# Minibinder design against Streptomyces DsbA

The target was disulfide bond formation protein DsbA from Streptomyces.

Target sequence: MSDTDPLPTVRPVLDVWCELQCPDCHQALDDLRALRARYGDRLEIRLRHFPLEKHKHAYAAAQAAEEAAEQGQAWPYVEAVLARTGELAERGEKLLVEVAGELGLDAEEVDTALIDGRHMLIVDADQAEGKAMGVTGTPTYVIDGVRLDGGKSQEGLRERVEEIADRLLAG

Starting binder: MLSPEELIKIFNYQFFRLFIRMLRKHGYKVDDDGKYVSEEAFDFFYDNLDEFVKELLELFIRVVRRR

Co-folded model of the target and the binder:
Amino acid sequence: MSDTDPLPTVRPVLDVWCELQCPDCHQALDDLRALRARYGDRLEIRLRHFPLEKHKHAYAAAQAAEEAAEQGQAWPYVEAVLARTGELAERGEKLLVEVAGELGLDAEEVDTALIDGRHMLIVDADQAEGKAMGVTGTPTYVIDGVRLDGGKSQEGLRERVEEIADRLLAG
Amino acid sequence: MLSPEELIKIFNYQFFRLFIRMLRKHGYKVDDDGKYVSEEAFDFFYDNLDEFVKELLELFIRVVRRR
């Protein structure tokens, strides 16, 4: 047993305010993958729901993502739906259930979750918190209390996140 | 425990979701917010009200029991 085992450190958390009908959130996935590759478990990346009213199916998609999370496949589900925002806009909940089946989830349970509202309060609480924090669009990143919203141009956002995360991890 | 306000919110959501799905399943055109429903679709809903209420109660009880 090593005498130099580190003390527990504060694990940085990156909140990503997002909704699944948003093409800009799909674009952000490359940066999120790079962040996961660089930091692994040293950086927690959390999806925070922020369904935009202009996107008819974003609210349902957020509920489906919560059900996928309950079934253990949150990020694979989110990534699969974000890759198909045009289809989501046209097909709505049918696509959400179909994607669940493609991933081997219990798609019937996802369909039930879209009707019975079991996740609606979680989605609503996220959206209210995002509004209170000044989130107005997606994606919006928050790390260490710093809000970063690159909007449609996301150049430099990952580097800003890395700068903050590296500072927090150095202690 | 869910508050009365939270229970009402869930119940209303379930009502509209189930209403829209039932009508569409039987071939009626209904917009996504359920505001404009033909007289024929409403007559169908009314004629099947008991089954609708049974399904709605089952959904509501299921959500309440998860808590």

All structures and outcomes here were computed rather than measured, so every statement about binding is a prediction from a modelled interface.

## The two binder helices

The first mutant combined E6V, R21W and V63P, and ranked far worse than the starting design. It could not be placed reliably on the target. Binder Arg21 had formed salt bridges with target Glu93 and Asp111, which tryptophan cannot replace, and proline may have distorted helix 2 where Val63 had met target Asp116 and Arg118.

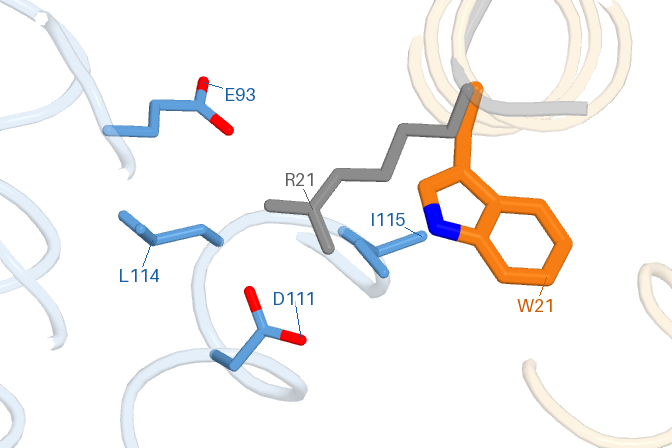
R21W overlaid on the earlier pose near target Glu93, Asp111 and Ile115, with the old side chain gray, the new one orange and target residues blue. In every panel, a dashed line is a polar contact in that particular model; the text counts only contacts that most of the models share.

K9M with R62Y made the modelled interaction much weaker, leaving the binding position uncertain. Both swaps removed positive charges paired with target acids: binder Lys9 with Asp124, and binder Arg62 with Glu109. Either loss could have mattered.

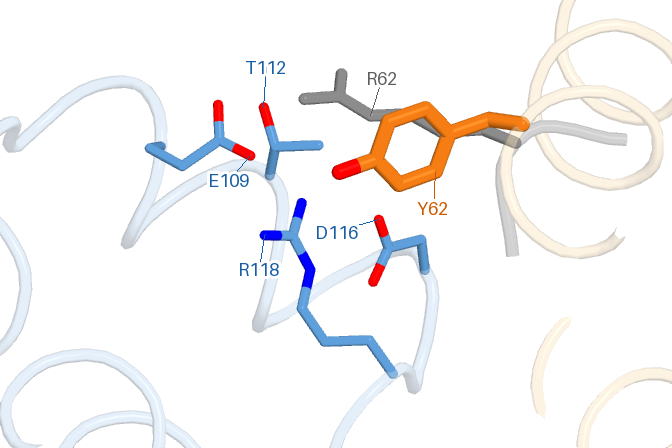
R62Y overlaid on the earlier pose near target Glu109, Asp116 and Arg118.

E6Q with F42L ranked better and became the baseline. Binder Gln6 rested against target Leu121 as glutamate had, while position 42 in helix 2 stayed out of the interface. The contacts did not explain the gain, though removing a negative charge near an acidic surface may have helped.

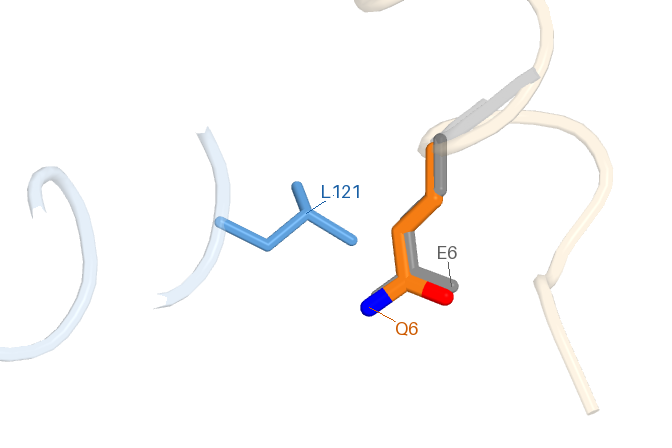
E6Q beside target Leu121.

The mutant carrying Q6R, V63A and R67E ranked far worse. Binder Arg6 still reached target Leu121, but the small Ala63 only grazed target Asp116, and Glu67 only brushed target Arg118. Binder Arg62 also lost its salt bridge to target Glu109, suggesting a looser fit along helix 2.

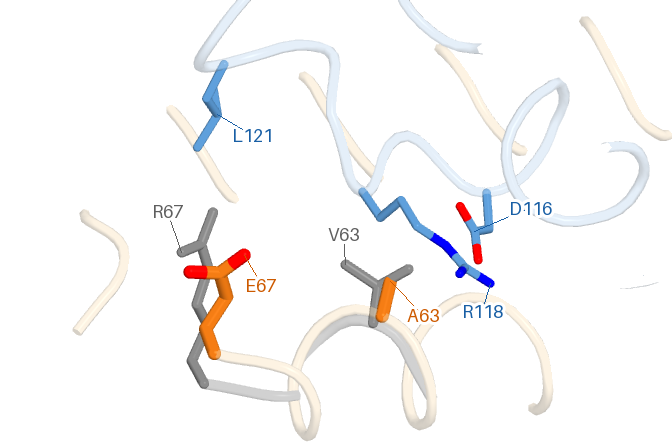
V63A and R67E near target Asp116, Arg118 and Leu121.

With R21H, L59M and R67Y, the modelled interaction grew stronger, and all three swaps joined the baseline. Binder Tyr67 hydrogen-bonded to the backbone of target Arg118 and lay against Leu121, where arginine had made no lasting contact. Binder Met59 covered target Asp116 as well as Ile115, while His21 kept Ile115 but gave up the salt bridges to Glu93 and Asp111.

Nearby, binder Arg17 gained a hydrogen bond to the backbone of target Leu114, Arg62 switched from target Glu109 to Asp116, and Tyr13 left target Ile115. The added contacts plausibly outweighed the losses, but no swap was tested alone.

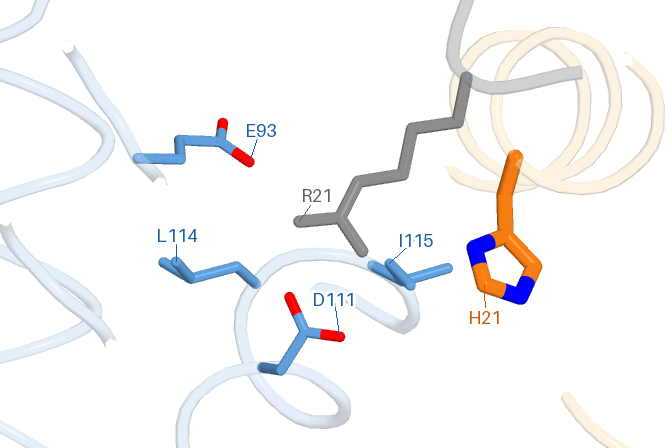
R21H near target Glu93, Asp111, Leu114 and Ile115.

## Helix 1 and the loops

Combining K9P, Q14V and L18F weakened the modelled interaction sharply, and no dependable complex emerged. Proline removed binder Lys9's pairing with target Asp124 and probably disrupted helix 1. Valine could not reproduce binder Gln14's hydrogen bond to the backbone of target Asp116. Binder Leu18 had only skimmed target Ile115.

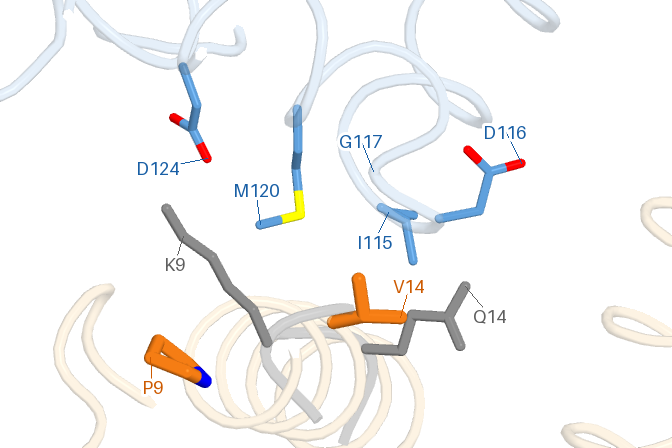
Q14V and K9P overlaid on the earlier pose near target Asp116, Met120 and Asp124.

L2E, I10V and Y67P together ranked far worse, with no trustworthy placement. All three original binder residues had touched target Leu121. Making one charged, shortening another and removing the aromatic ring probably stripped away much of that leucine's nonpolar cover.

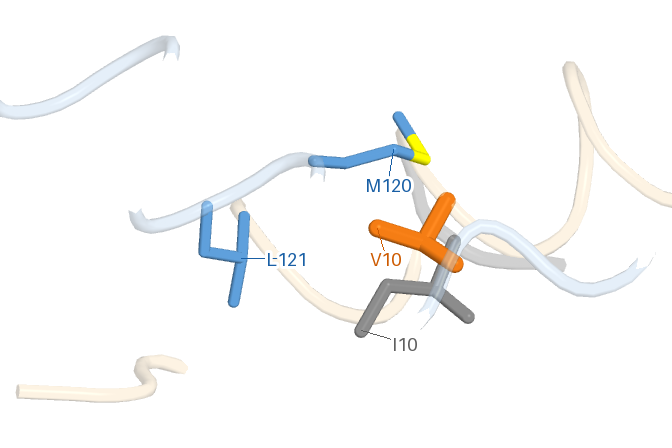
I10V overlaid on the earlier pose near target Met120 and Leu121.

A much weaker modelled interaction followed L7K, K29E and A41G. The mutant's position was unresolved, although none of these binder sites had held a lasting target contact. The cause may have lain in the fold, since lysine replaced a hydrophobic helix residue and glycine tends to destabilize helices.

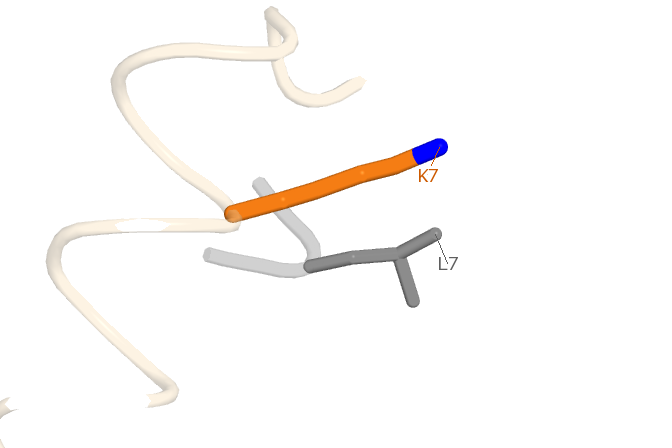
L7K overlaid on the earlier pose, with no target residue close enough to draw.

Q6E, Y13F and Q14M produced a mutant that ranked far worse. Binder Glu6 still touched target Leu121. Phe13 stayed against target Gly117 and Met120 but, lacking the hydroxyl, lost the hydrogen bonds to target Gln63 and the Leu114 backbone. Met14 touched target Asp116 without bonding to its backbone, and binder Arg17 lost its backbone bond too. A new contact between binder Leu18 and target Ile115 apparently could not make up for this polar network.

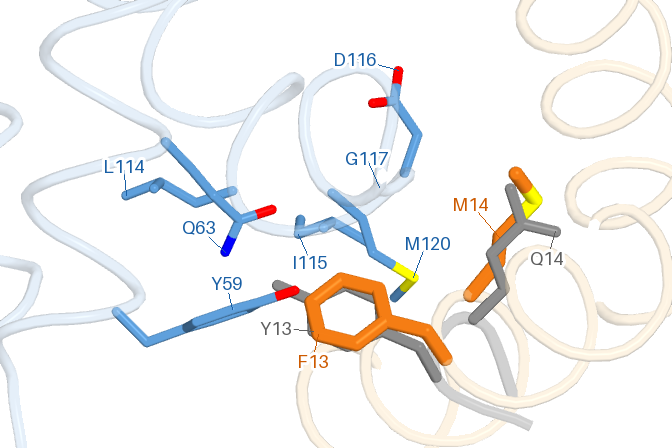
Y13F and Q14M near target Gln63, Leu114, Asp116 and Met120.

## The C-terminal tip and the helix faces

The modelled interaction became weaker with M59Y, R66Q and Y67L. Binder Tyr59 extended its contact to target Thr112, but Gln66 lost arginine's salt bridge to target Glu70. Binder Leu67 could not keep the hydrogen bond to target Arg118's backbone and scarcely reached Leu121. The loosened tip was a plausible cause.

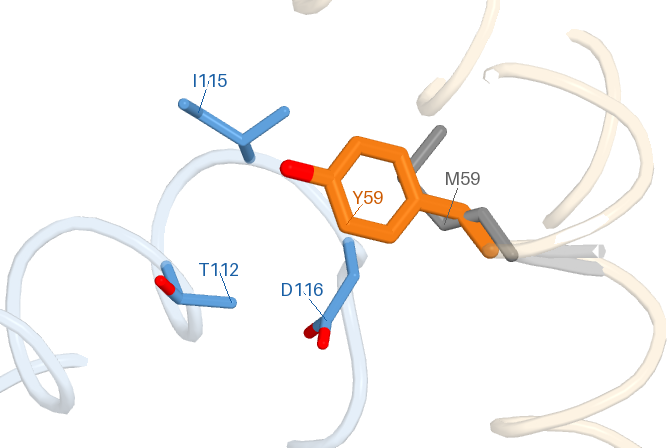
M59Y beside target Thr112, Ile115 and Asp116.

Q14F paired with Y67G ranked far worse and gave no reliable binding geometry. Both swaps removed binder side chains that had hydrogen-bonded to the target backbone, at Asp116 and Arg118 respectively. Glycine also left no side chain to cover target Leu121.

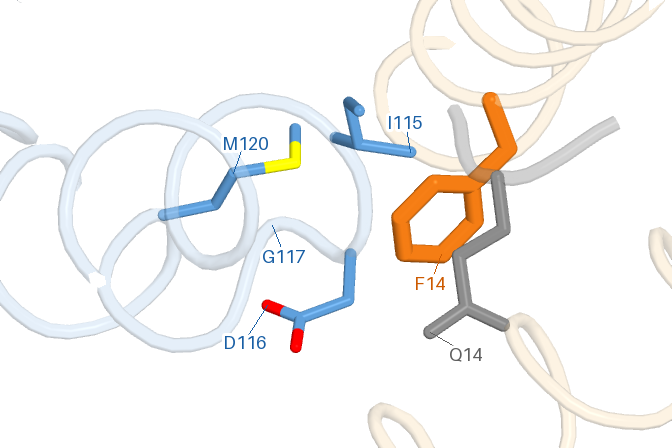
Q14F near target Ile115, Asp116, Gly117 and Met120.

S3T and F11Y left the modelled interaction far weaker. The mutant could not be docked with confidence, yet neither binder position had consistently touched the target, so the contacts offered no explanation. The added hydroxyl at position 11 may have disturbed the binder's own packing.

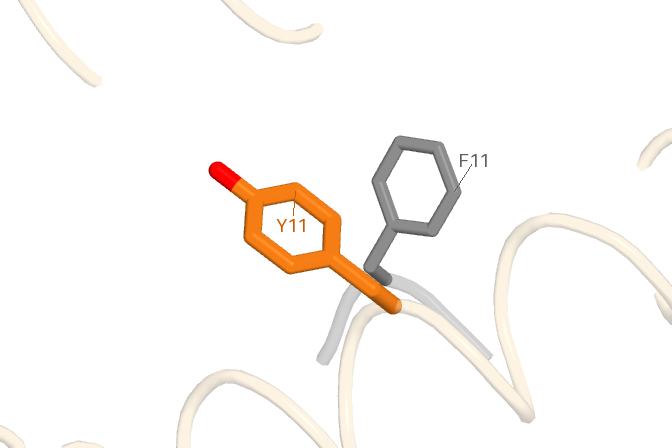
F11Y overlaid on the earlier pose, with no target residue close enough to draw.

The mutant with L2T, D33N and Y67F ranked far worse. The binder shifted, Thr2 and Phe67 both left target Leu121, and binder Arg62 parted from target Asp116. Position 33 remained outside the interface. Losing the tyrosine hydroxyl, and with it the bond to target Arg118's backbone, may have contributed to the shift.

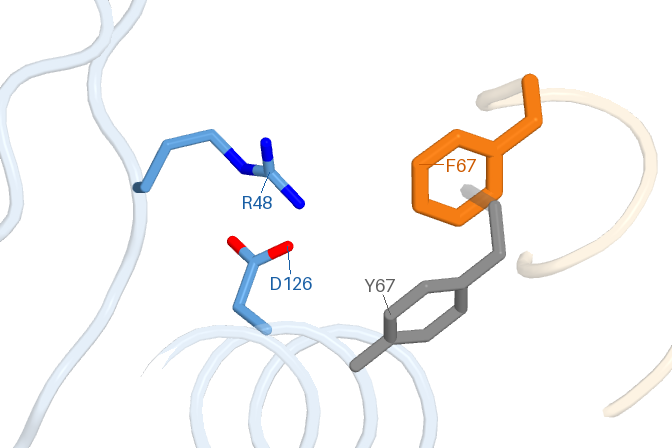
Y67F near target Arg48 and Asp126, with the old binder overlaid on the new pose.

## The rim and the backbone contacts

Q6L, L18M and D32V made the modelled interaction much weaker, and its geometry was unclear. Valine removed the salt bridge from binder loop residue Asp32 to target Lys56. Leucine at binder position 6 might have been expected to suit target Leu121, and Leu18 had made only a marginal contact, so the size of the drop was unexplained.

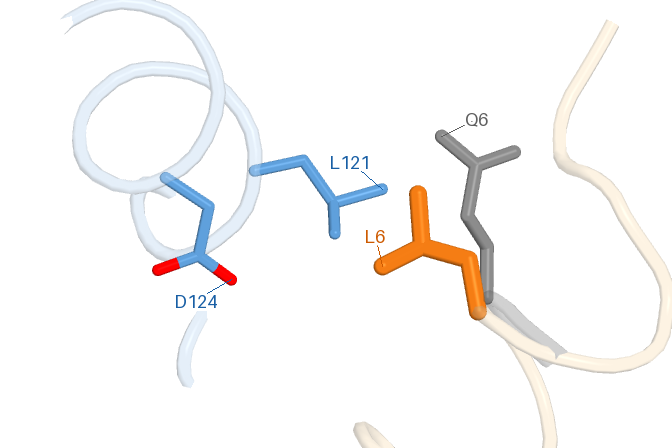
Q6L overlaid on the earlier pose near target Leu121 and Asp124.

L2Q, D33T and R66Y ranked about level with the baseline and were not kept. Binder Gln2 still met target Leu121, Thr33 stayed clear, and Tyr67 gained contact with target Arg118. Binder Tyr66 lost the salt bridge to target Glu70, but the swap also removed a positive charge beside Arg118, and these effects may have cancelled.

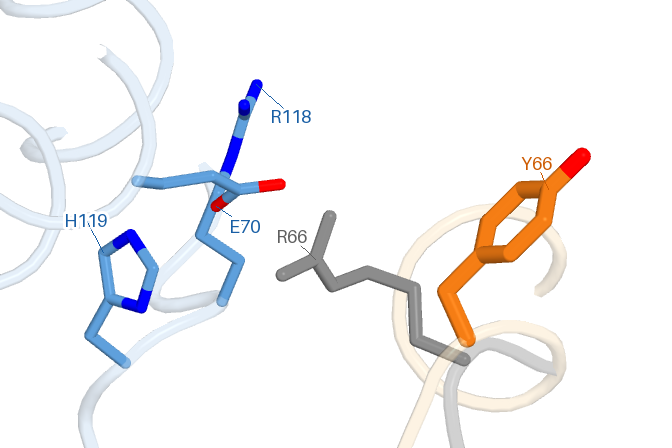
R66Y near target Glu70, Arg118 and His119.

Together, Q14M, D32E and R62K ranked worse. Binder Met14 again lacked the bond to target Asp116's backbone, while Leu18 again settled against target Ile115. Binder Glu32 touched target Lys56 without a salt bridge, and Lys62 no longer engaged Asp116. Keeping the same charges did not preserve the pairings, perhaps because reach and geometry changed.

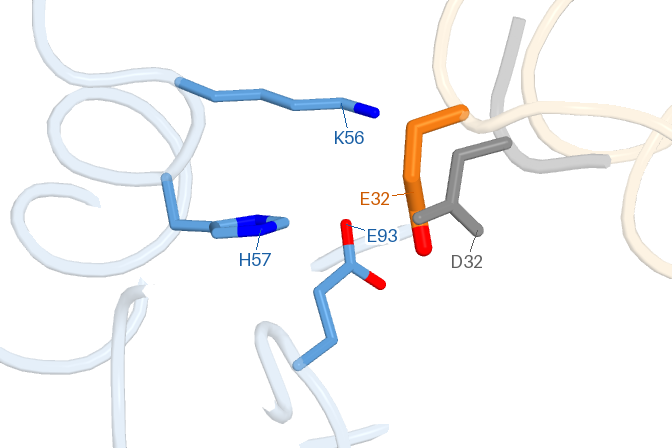
D32E near target Lys56, His57 and Glu93.

The modelled interaction was essentially unchanged by Y13H and R65S, so the baseline stayed. Binder His13 lost the bond to target Gln63, but hydrogen-bonded to the backbones of Leu114 and Ile115 and still touched Met120. A polar ring therefore seemed an adequate substitute. Binder Ser65 made no lasting contact, and Asp32's salt bridge to target Lys56 disappeared without an evident net cost.

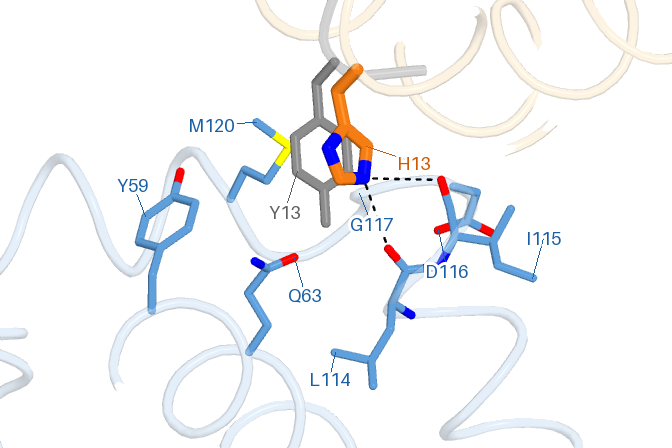
Y13H near target Gln63, Leu114, Ile115 and Met120.

R65D with R66M also ranked about the same and was not carried forward. Binder Asp65 stayed off the target, while Met66 lay against target Arg118 with neither the Glu70 salt bridge nor the like-charge pairing. This again suggested that Arg66 offered little net benefit.

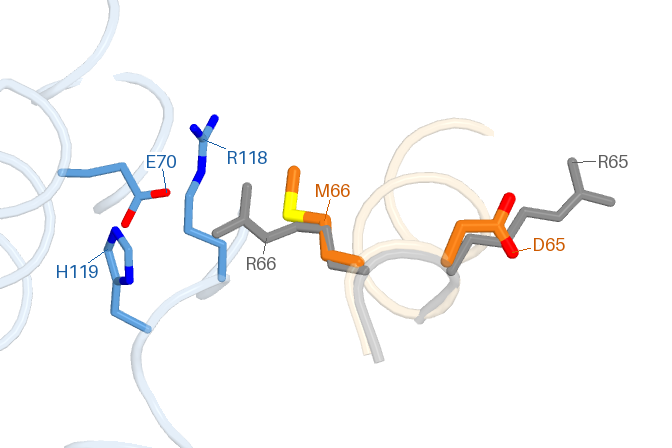
R66M and R65D near target Glu70, Arg118 and His119.

I10N, R66W and Y67W gave a far weaker modelled interaction. Binder Trp67 kept the Arg118 backbone bond and Leu121 contact on the target, and Trp66 traded the Glu70 salt bridge for contact with target His119. Binder Asn10 bonded to target Asp116's backbone but abandoned Leu121. That lost hydrophobic contact, or the bulk of adjacent tryptophans, may have been responsible.

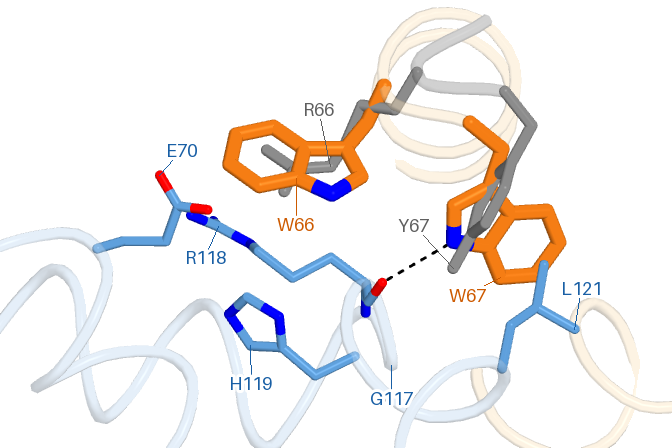
R66W and Y67W near target Glu70, Arg118, His119 and Leu121.

## The whole interface

The best design carried E6Q, R21H, F42L, L59M and R67Y. It ranked better than the start, and its interface was predicted with confidence.

Final binder: MLSPEQLIKIFNYQFFRLFIHMLRKHGYKVDDDGKYVSEEALDFFYDNLDEFVKELLEMFIRVVRRY

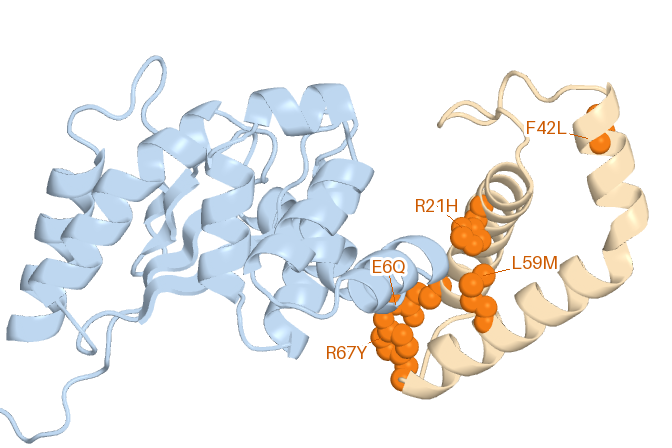
The final complex, with the target pale blue, the binder pale orange and the side chains that differ from the start as orange spheres.

The predictions favored a binder that gripped the target from Leu114 to Leu121 through both backbone hydrogen bonds and nonpolar contact. On the binder, that meant a hydrogen-bonding ring at position 13 (tyrosine or histidine), glutamine at 14 and tyrosine at 67. Ile10 covered target Leu121 with help from positions 2 and 6, while His21, Met59 and Val63 lined target Ile115, Asp116 and Arg118.

The favored design also paired binder Lys9, Arg17 and Arg62 with target Asp124, Glu93 and Asp116. The salt bridges from binder Asp32 and Arg66 appeared more dispensable, and position 65 tolerated serine or aspartate.

The predictions disfavored mutants with purely hydrophobic residues at binder positions 13, 14 or 67, smaller residues at 10 or 63, proline or glycine in the helices, or more polar residues at 7 and 11. Every mutant combined swaps, so these preferences remain inferences about individual positions.